# A nanobody against an MmcQ/YjbR family protein

The target is a protein from Bacillota, assigned to the MmcQ/YjbR family of DNA-binding proteins. The site spans two helical stretches and nearby loops, mixing hydrophobic side chains with glutamines and acidic residues.

Target sequence, possibly one domain of the protein: MNKKELAAHCLTQTGAREDYPFGPDPLVMKVASKMFALISDEGGFDNIALKCEPETAYLLRQQYAAVKPGYHLNKQHWNTVVMDGTVPDEEIRAMIDHSYALVARKLTRAEKQSLGL

Starting nanobody: EVQLVESGGGVVQPGGSLRLSCAASGFTISEYAMYWYRQAAGIERELIASINPRGGTNYVDSVKGRFTISRDNSENTMYLQMNSLRAEDTGLYYCTAFSILKAVKSKGGDYLYWGQGTLVTVSS

Co-folded model of the target and the binder:
């Protein structure tokens, strides 16, 4: 998947929106006030940082060399996935959906009601 | 009802071989990444080998070239062939099954399973 395809999949999530709090890179995907994905092309490959439970994050890193500790983020809860072609697209989509679900679960009742969650 | 059951542990001399099995019941391993861990007495458990659903493998340096992870989806079982065993290989060996795809499709915690372990003792 490339940056455009990653962003498109993130935007299929209810209440997901793009933001650029740091300029044009990274592209930040949010639900309410919370980030669930950061999309960049730093380092010559498109990459996406995604929230993950610490044990799941560790197992994914052991499964794929392209899955690395999150850059400039809490390394226990964030992975960076490099789009080098080694991670199947269906698993990348599942990682995005997992990150969104973790973040959306922690929204307030008011935020969830406002978004139809 | 869901179980991962390790077997094949035992006592073996240095330089010997063992083959461990991780048999799954209550689910099919075909969509799961599978992992072997080992834990020596008084030490944190360490991941030693992994195999993804497509058969790609990874090993830590201490076992690379001596251990081989494999899977047989038709038998619903993962294996660890351990050769050239050393005293340092002594410990409790257990398996894990993980699927990021199941984490999305399931409402329960059925994307991550752990076994109970099988003991390997390498002693002269």
């Amino acid at each position: 998947m490339n940056k455009k395809e990653l962003a498109a999949h993130c935007l299929t999530q209810t209440g997901a929106r793009e933001d650029y709090p740091f300029g044009p890179d990274p592209l930040v995907m949010k639900v309410a006030s919370k980030m669930f994905a950061l999309i960049s092309d730093e380092g010559g490959f498109d990459n996406i940082a995604l929230k993950c439970e610490p044990e799941t994050a560790y197992l994914l890193r052991q499964q794929y060399a392209a899955v690395k500790p999150g850059y400039h983020l809490n390394k226990q809860h964030w992975n960076t996935v490099v789009m080098d072609g080694t991670v199947p697209d269906e698993e990348i989509r599942a990682m995005i959906d997992h990150s969104y679900a973790l973040v959306a679960r922690k929204l307030t009742r008011a935020e969830k009601q406002s978004l139809g969650l | 009802e869901v179980q991962l059951v390790e077997s094949g542990g035992g006592v073996v001399q240095p330089g010997g071989s063992l083959r461990l099995s991780c048999a799954a019941s209550g689910f099919t391993i075909s969509e799961y990444a599978m992992y072997w861990y080992r834990q020596a007495a008084g030490i944190e458990r360490e991941l030693i080998a992994s195999i993804n659903p497509r058969g790609g493998t990874n090993y830590v340096d201490s076992v690379k070239g001596r251990f081989t992870i494999s899977r047989d989806n038709s038998e619903n079982t993962m294996y660890l062939q351990m050769n050239s065993l050393r005293a340092e290989d002594t410990g409790l060996y257990y398996c894990t099954a993980f699927s990021i795809l199941k984490a999305v499709k399931s409402k329960g915690g059925d994307y991550l399973y752990w076994g109970q372990g099988t003991l390997v003792t390498v002693s002269s």

Every structure and binding effect here is predicted, and nothing has been measured. Numbering is sequential along each chain and follows no antibody scheme. Each round makes substitutions in the parent, meaning the best nanobody so far, and is compared with it.

## Around target L59 and Q63

Round 1 makes F98Y in CDR3, where the phenylalanine rests against target T56, L59 and L60. Predicted affinity is about the same, and the parent stays. Tyrosine touches the same residues, suggesting that the ring matters and the hydroxyl adds little.

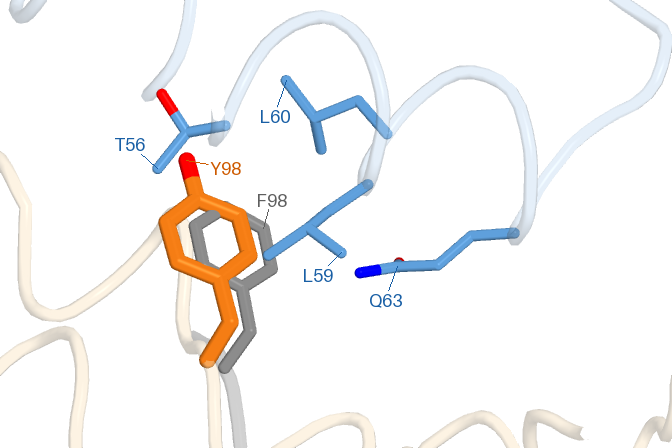
F98Y beside target T56, L59, L60 and Q63, with the old side chain gray, the new one orange and target residues blue. Here and below, any dashes link polar atoms that lie close in one sampled model; only those that persist from model to model count as bonds in the text.

Round 2 pairs Y35S in CDR1 with A103D in CDR3. Y35 lies against target L59 and hydrogen-bonds to its backbone, while A103 grazes target H98. The pair is computed to be roughly neutral and is not kept. S35 has no steady contact, but D103 hydrogen-bonds to target H98, so a gain may offset a loss.

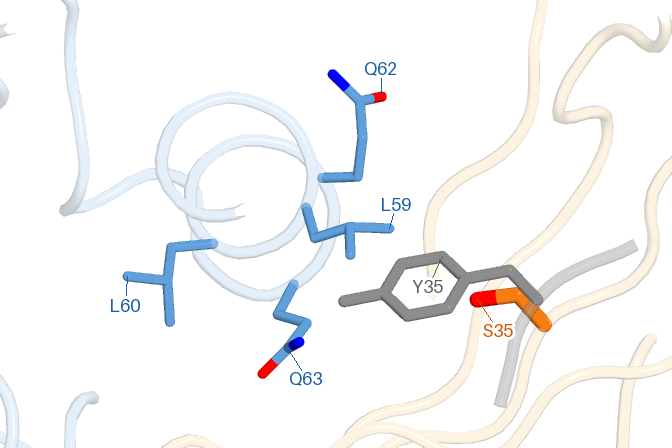
Y35S near target L59, L60, Q62 and Q63.

Round 3 combines N52D and P53A in CDR2 with I100V in CDR3. N52 touches target Q63, P53 brushes it, and I100 sits among target L60, E91, A94 and M95. By the model, this variant is less likely to bind. It cannot be placed reliably, so we have no contacts to interpret. A smaller hydrophobic side chain or a negative charge near an acidic surface could each contribute.

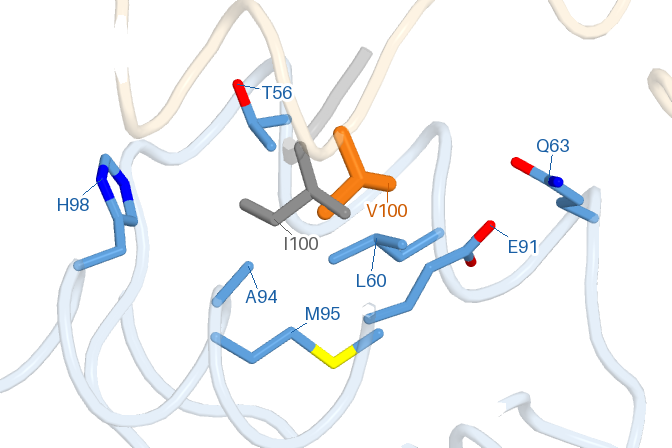
I100V among target L60, E91, A94 and M95.

Round 4 tries Y35S with N52T and N58A in CDR2. Y35 and N58 hydrogen-bond to the backbones of target L59 and Q62, respectively, and N52 meets target Q63. Predicted affinity is much lower, and no dependable binding arrangement emerges. Since Y35S is tolerated in round 2, the cost may come from the CDR2 changes or from disturbing several contacts together.

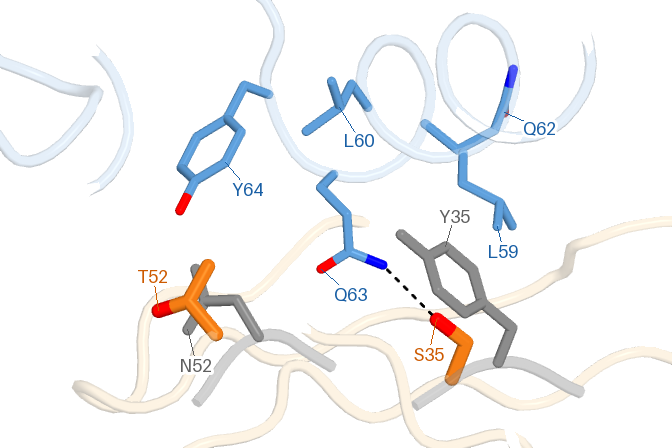
Y35S and N52T alongside target L59, Q62, Q63 and Y64.

## Target E90, E91 and their surroundings

Round 5 makes P53R alone, replacing the proline that brushes target Q63. The substitution is computed to be strongly favorable, and this design becomes the parent. R53 forms salt bridges with target E90 and E91. Binder Y35 and N52 also gain hydrogen bonds to target Q63, and N52 now touches target Y64. Arginine's long reach and broad, positively charged guanidinium group probably suit the paired glutamates, and removing proline may let the loop settle differently.

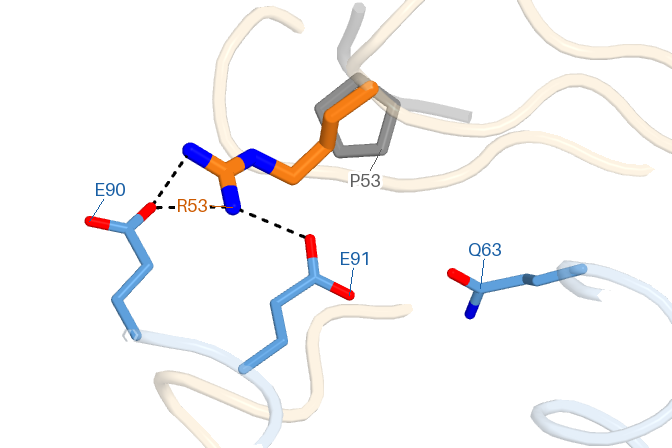
P53R with target Q63, E90 and E91.

Round 6 changes CDR3 through F98Y, I100F and L101I. F98 covers target T56, L59 and L60, I100 lies between target L60 and the helix carrying M95, and L101 leans on target E90 and E91. The model makes binding much less likely. F100 reaches target T56 and H98 but leaves E91, Y98 retains only target L59, and I101 keeps the leucine's partners. F98Y alone is neutral in round 1, so the bulkier residue at 100 may be crowding its neighbor.

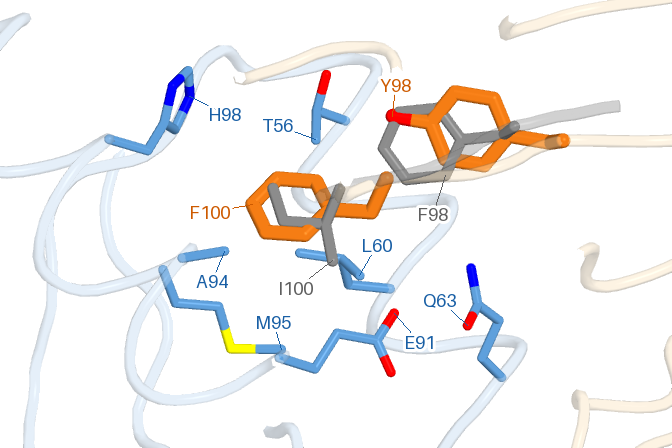
I100F and F98Y among target T56, L60, A94, M95 and H98.

Round 7 brings together A33S, R54Y and S106P, one in each CDR. A33 contacts target Q63, R54 lies on target P88, and S106 skims target H98. Together they are computed to be strongly unfavorable. S33 adds a hydrogen bond to target Q63 and Y54 stays on P88, but P106 has no steady partner. Binder N52 loses its contact with target Y64 and its bond to the Q63 backbone. This round cannot separate the three effects.

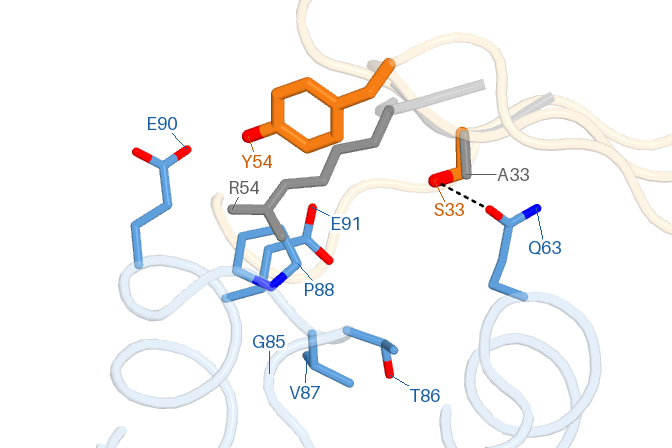
R54Y and A33S with target Q63, G85, T86 and P88.

Round 8 isolates R54Y, at the CDR2 position over target P88. Predicted affinity is much lower, so this substitution is enough to cause a large loss. Tyrosine still touches P88, but binder N52 again loses its bond to the target Q63 backbone. A flexible, positive side chain may fit this loop beside the acidic patch better than a rigid ring does.

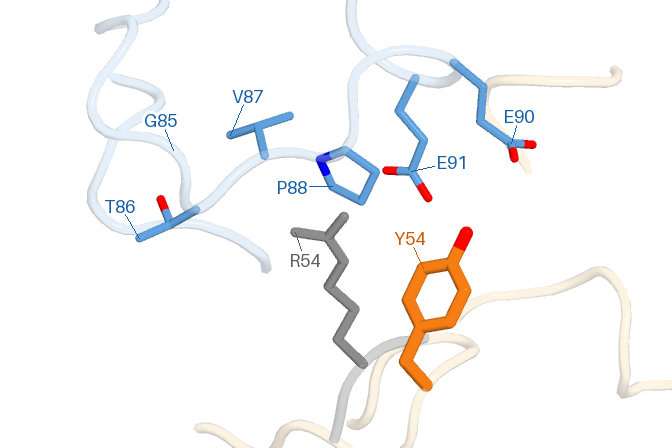
R54Y beside target G85, T86, V87 and P88.

## The CDR2 face

Round 9 makes S50N and R53N in CDR2, plus L112V in CDR3. S50 hydrogen-bonds to the backbone of target Q62, R53 pairs with target E90 and E91, and L112 only grazes target L59. The variant is much less likely to bind, according to the model. N50 and V112 preserve the earlier contacts, whereas N53 has no steady ones, and the neighboring contacts gained in round 5 disappear. Losing the arginine is the likeliest cause.

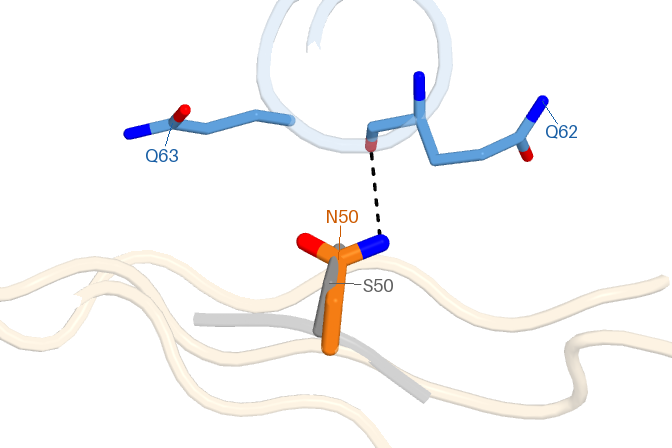
S50N next to target Q62 and Q63.

Round 10 tests R53K, exchanging the arginine that bridges target E90 and E91 for another positive residue. This is computed to be strongly unfavorable. Lysine makes both salt bridges, and the only contact lost is binder N52's packing against target Q63, so the contacts explain the drop poorly. Charge alone appears insufficient, and the shape of the guanidinium group may matter.

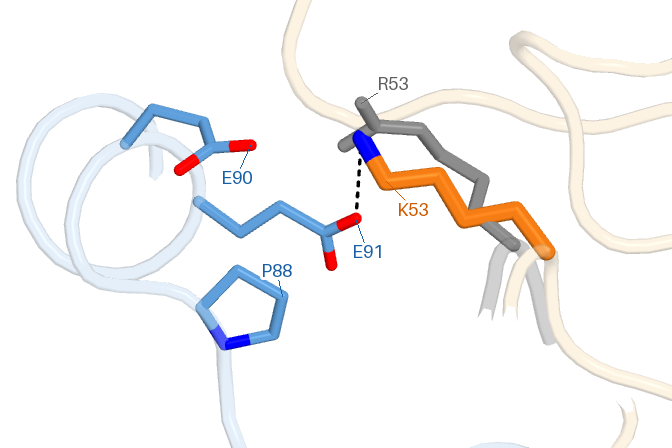
R53K with target P88, E90 and E91.

Round 11 introduces N58E where the asparagine hydrogen-bonds to target Q62. Predicted affinity is lower. The glutamate makes only glancing contact with target Q62, Q63 and A65, perhaps because its side chain cannot donate a hydrogen bond as an amide can.

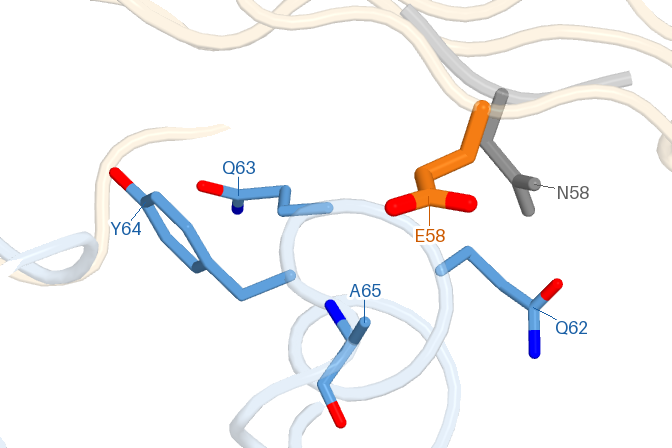
N58E near target Q62, Q63, Y64 and A65.

Round 12 applies R53S and R54T to the arginines that meet the target's E90/E91 pair and P88. By the model, binding is less likely. S53 hydrogen-bonds to target E91 and T54 scarcely reaches P88, so these short side chains probably replace the arginines only in part. The contacts do not explain why this costs less than R53K.

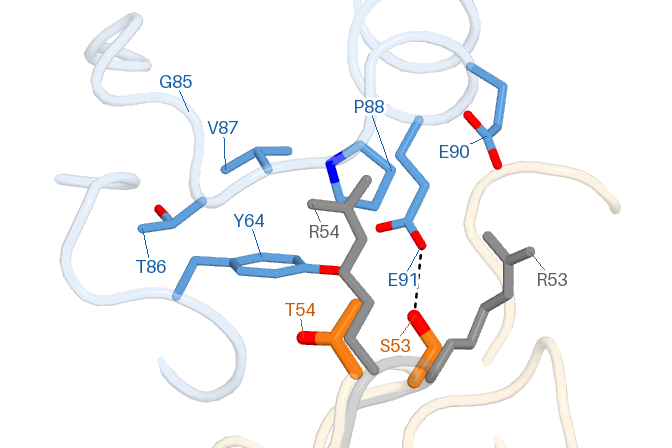
R53S and R54T facing target Y64, P88, E90 and E91.

## CDR3 and CDR1 against the helices

Round 13 makes F98E and I100Y. The old residues share target L60, with F98 also on target T56 and L59, and I100 on target E91, A94 and M95. Predicted affinity is much lower, and the model finds no convincing placement. Burying a charge against leucines is probably costly, and tyrosine may be too large at 100, as suspected for phenylalanine.

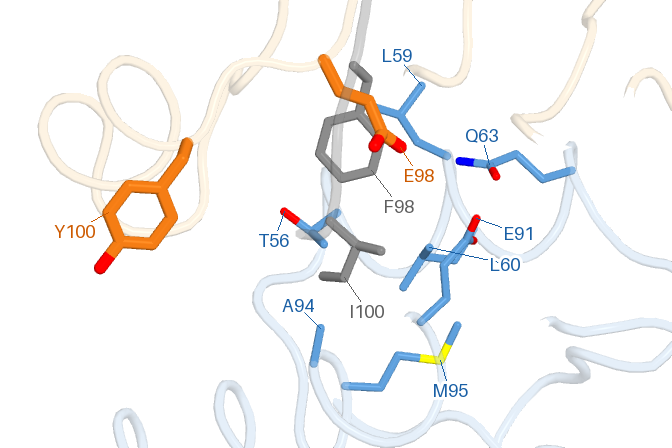
I100Y and F98E, laid onto the parent's pose, with target T56, L59, L60, A94 and M95.

Round 14 combines L101I with V104R. L101 touches target E90 and E91, and V104 touches target A94 and D97. The pair is computed to be favorable and is carried forward. I101 keeps the same partners, while R104 adds salt bridges to target E90 and D97 and a backbone hydrogen bond to H98. Binder I100 and A103 also engage target H98. Charge pairing plausibly helps, although neither substitution is tested alone.

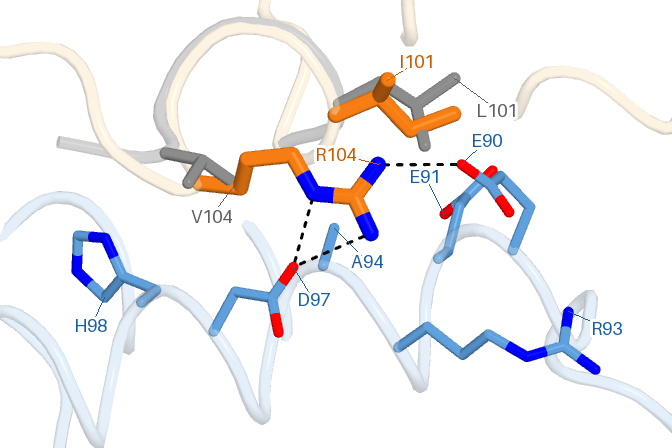
V104R and L101I along target E90, E91, A94, D97 and H98.

Round 15 tries Y35W, R53K and A103I. In this parent, Y35 hydrogen-bonds to target Q63 and the L59 backbone, R53 pairs with target E91, and the A103 backbone bonds to target H98. The variant is much less likely to bind, by the model, and its position on the target is uncertain. R53K already carries a large penalty in round 10, so we learn little about the other two.

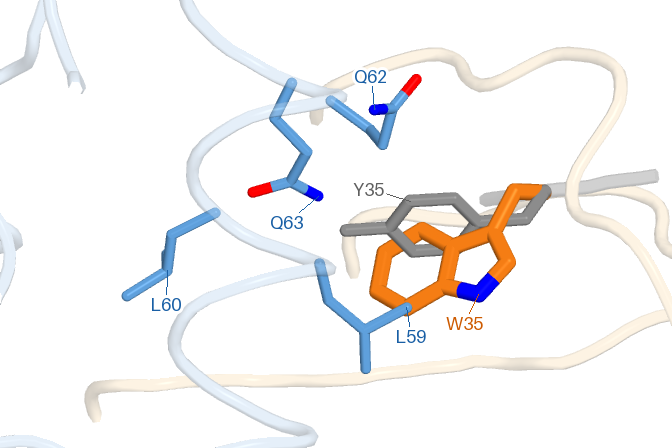
Y35W beside target L59, L60, Q62 and Q63.

Round 16 pairs Y35W with R104Y. Y35 sits against target L59 and Q63, and R104 bridges target E90 and D97. The combination is computed to be strongly unfavorable, again without a trustworthy structure. Tyrosine cannot form those salt bridges, but the starting valine cannot either, which raises the suspicion that tryptophan is too bulky at 35.

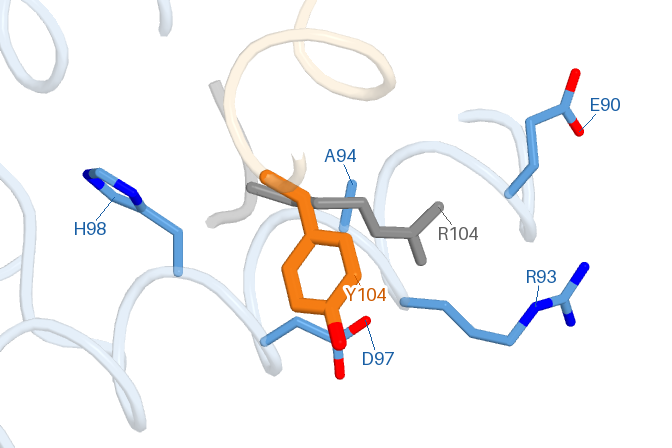
R104Y near target E90, A94, D97 and H98.

Round 17 makes A33G, A103L and R104V. A33 touches target Q63, the A103 backbone bonds to target H98, and R104 contacts target E90, A94, D97 and H98. Predicted affinity is higher, and all three are kept. V104 gives up the salt bridges and rests on target A94, D97 and H98, while L103 just reaches target T56 and H98. G33 hardly touches target Q63, but the backbones of binder M34, I51 and N52 now hydrogen-bond to that glutamine. Removing alanine's methyl group may let it sit deeper, though no variant isolates this effect.

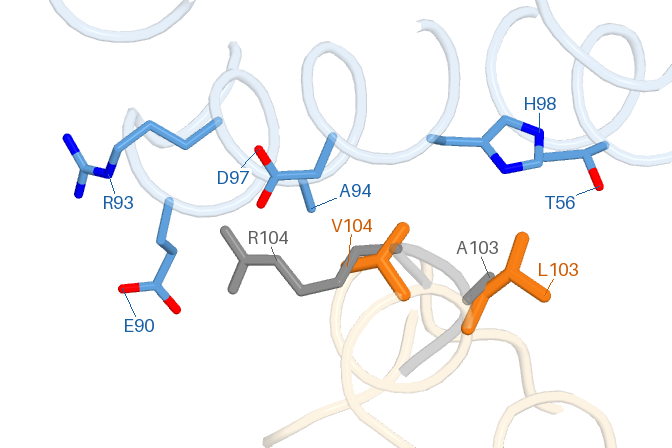
R104V and A103L with target T56, A94, D97 and H98.

## The interface as a whole

The round 17 design is the best overall, with much higher predicted affinity than the start and a confidently modelled interface. It carries A33G, P53R, L101I and A103L, with position 104 back to valine.

Final nanobody: EVQLVESGGGVVQPGGSLRLSCAASGFTISEYGMYWYRQAAGIERELIASINRRGGTNYVDSVKGRFTISRDNSENTMYLQMNSLRAEDTGLYYCTAFSIIKLVKSKGGDYLYWGQGTLVTVSS

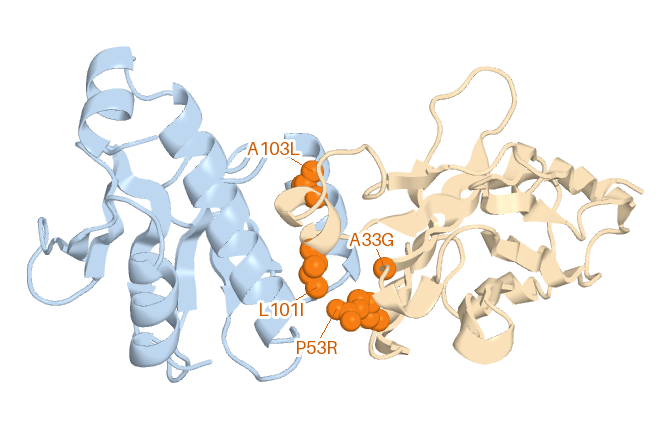
The final complex, with the target pale blue, the binder pale orange and side chains that differ from the start as orange spheres.

The predictions favor a hydrophobic CDR3 center, with an aromatic ring at 98 over target L59 and L60 and isoleucine at 100 between the helices. Aliphatic residues at 101 and 104 line the neighboring helix, where arginine is also accommodated at 104. Around target Q62 and Q63, they favor close packing and hydrogen bonds from binder Y35, S50, N52, N58 and the nearby backbone, with a very small residue at 33. The clearest single preference is arginine at 53, facing target E90 and E91, with binder R54 beside it against the target loop from G85 to P88.

The predictions argue directly against lysine at 53, tyrosine at 54 and glutamate at 58. A negative charge at 98, aromatic rings at 100 and tryptophan at 35 also look unfavorable, though that evidence comes only from combined substitutions.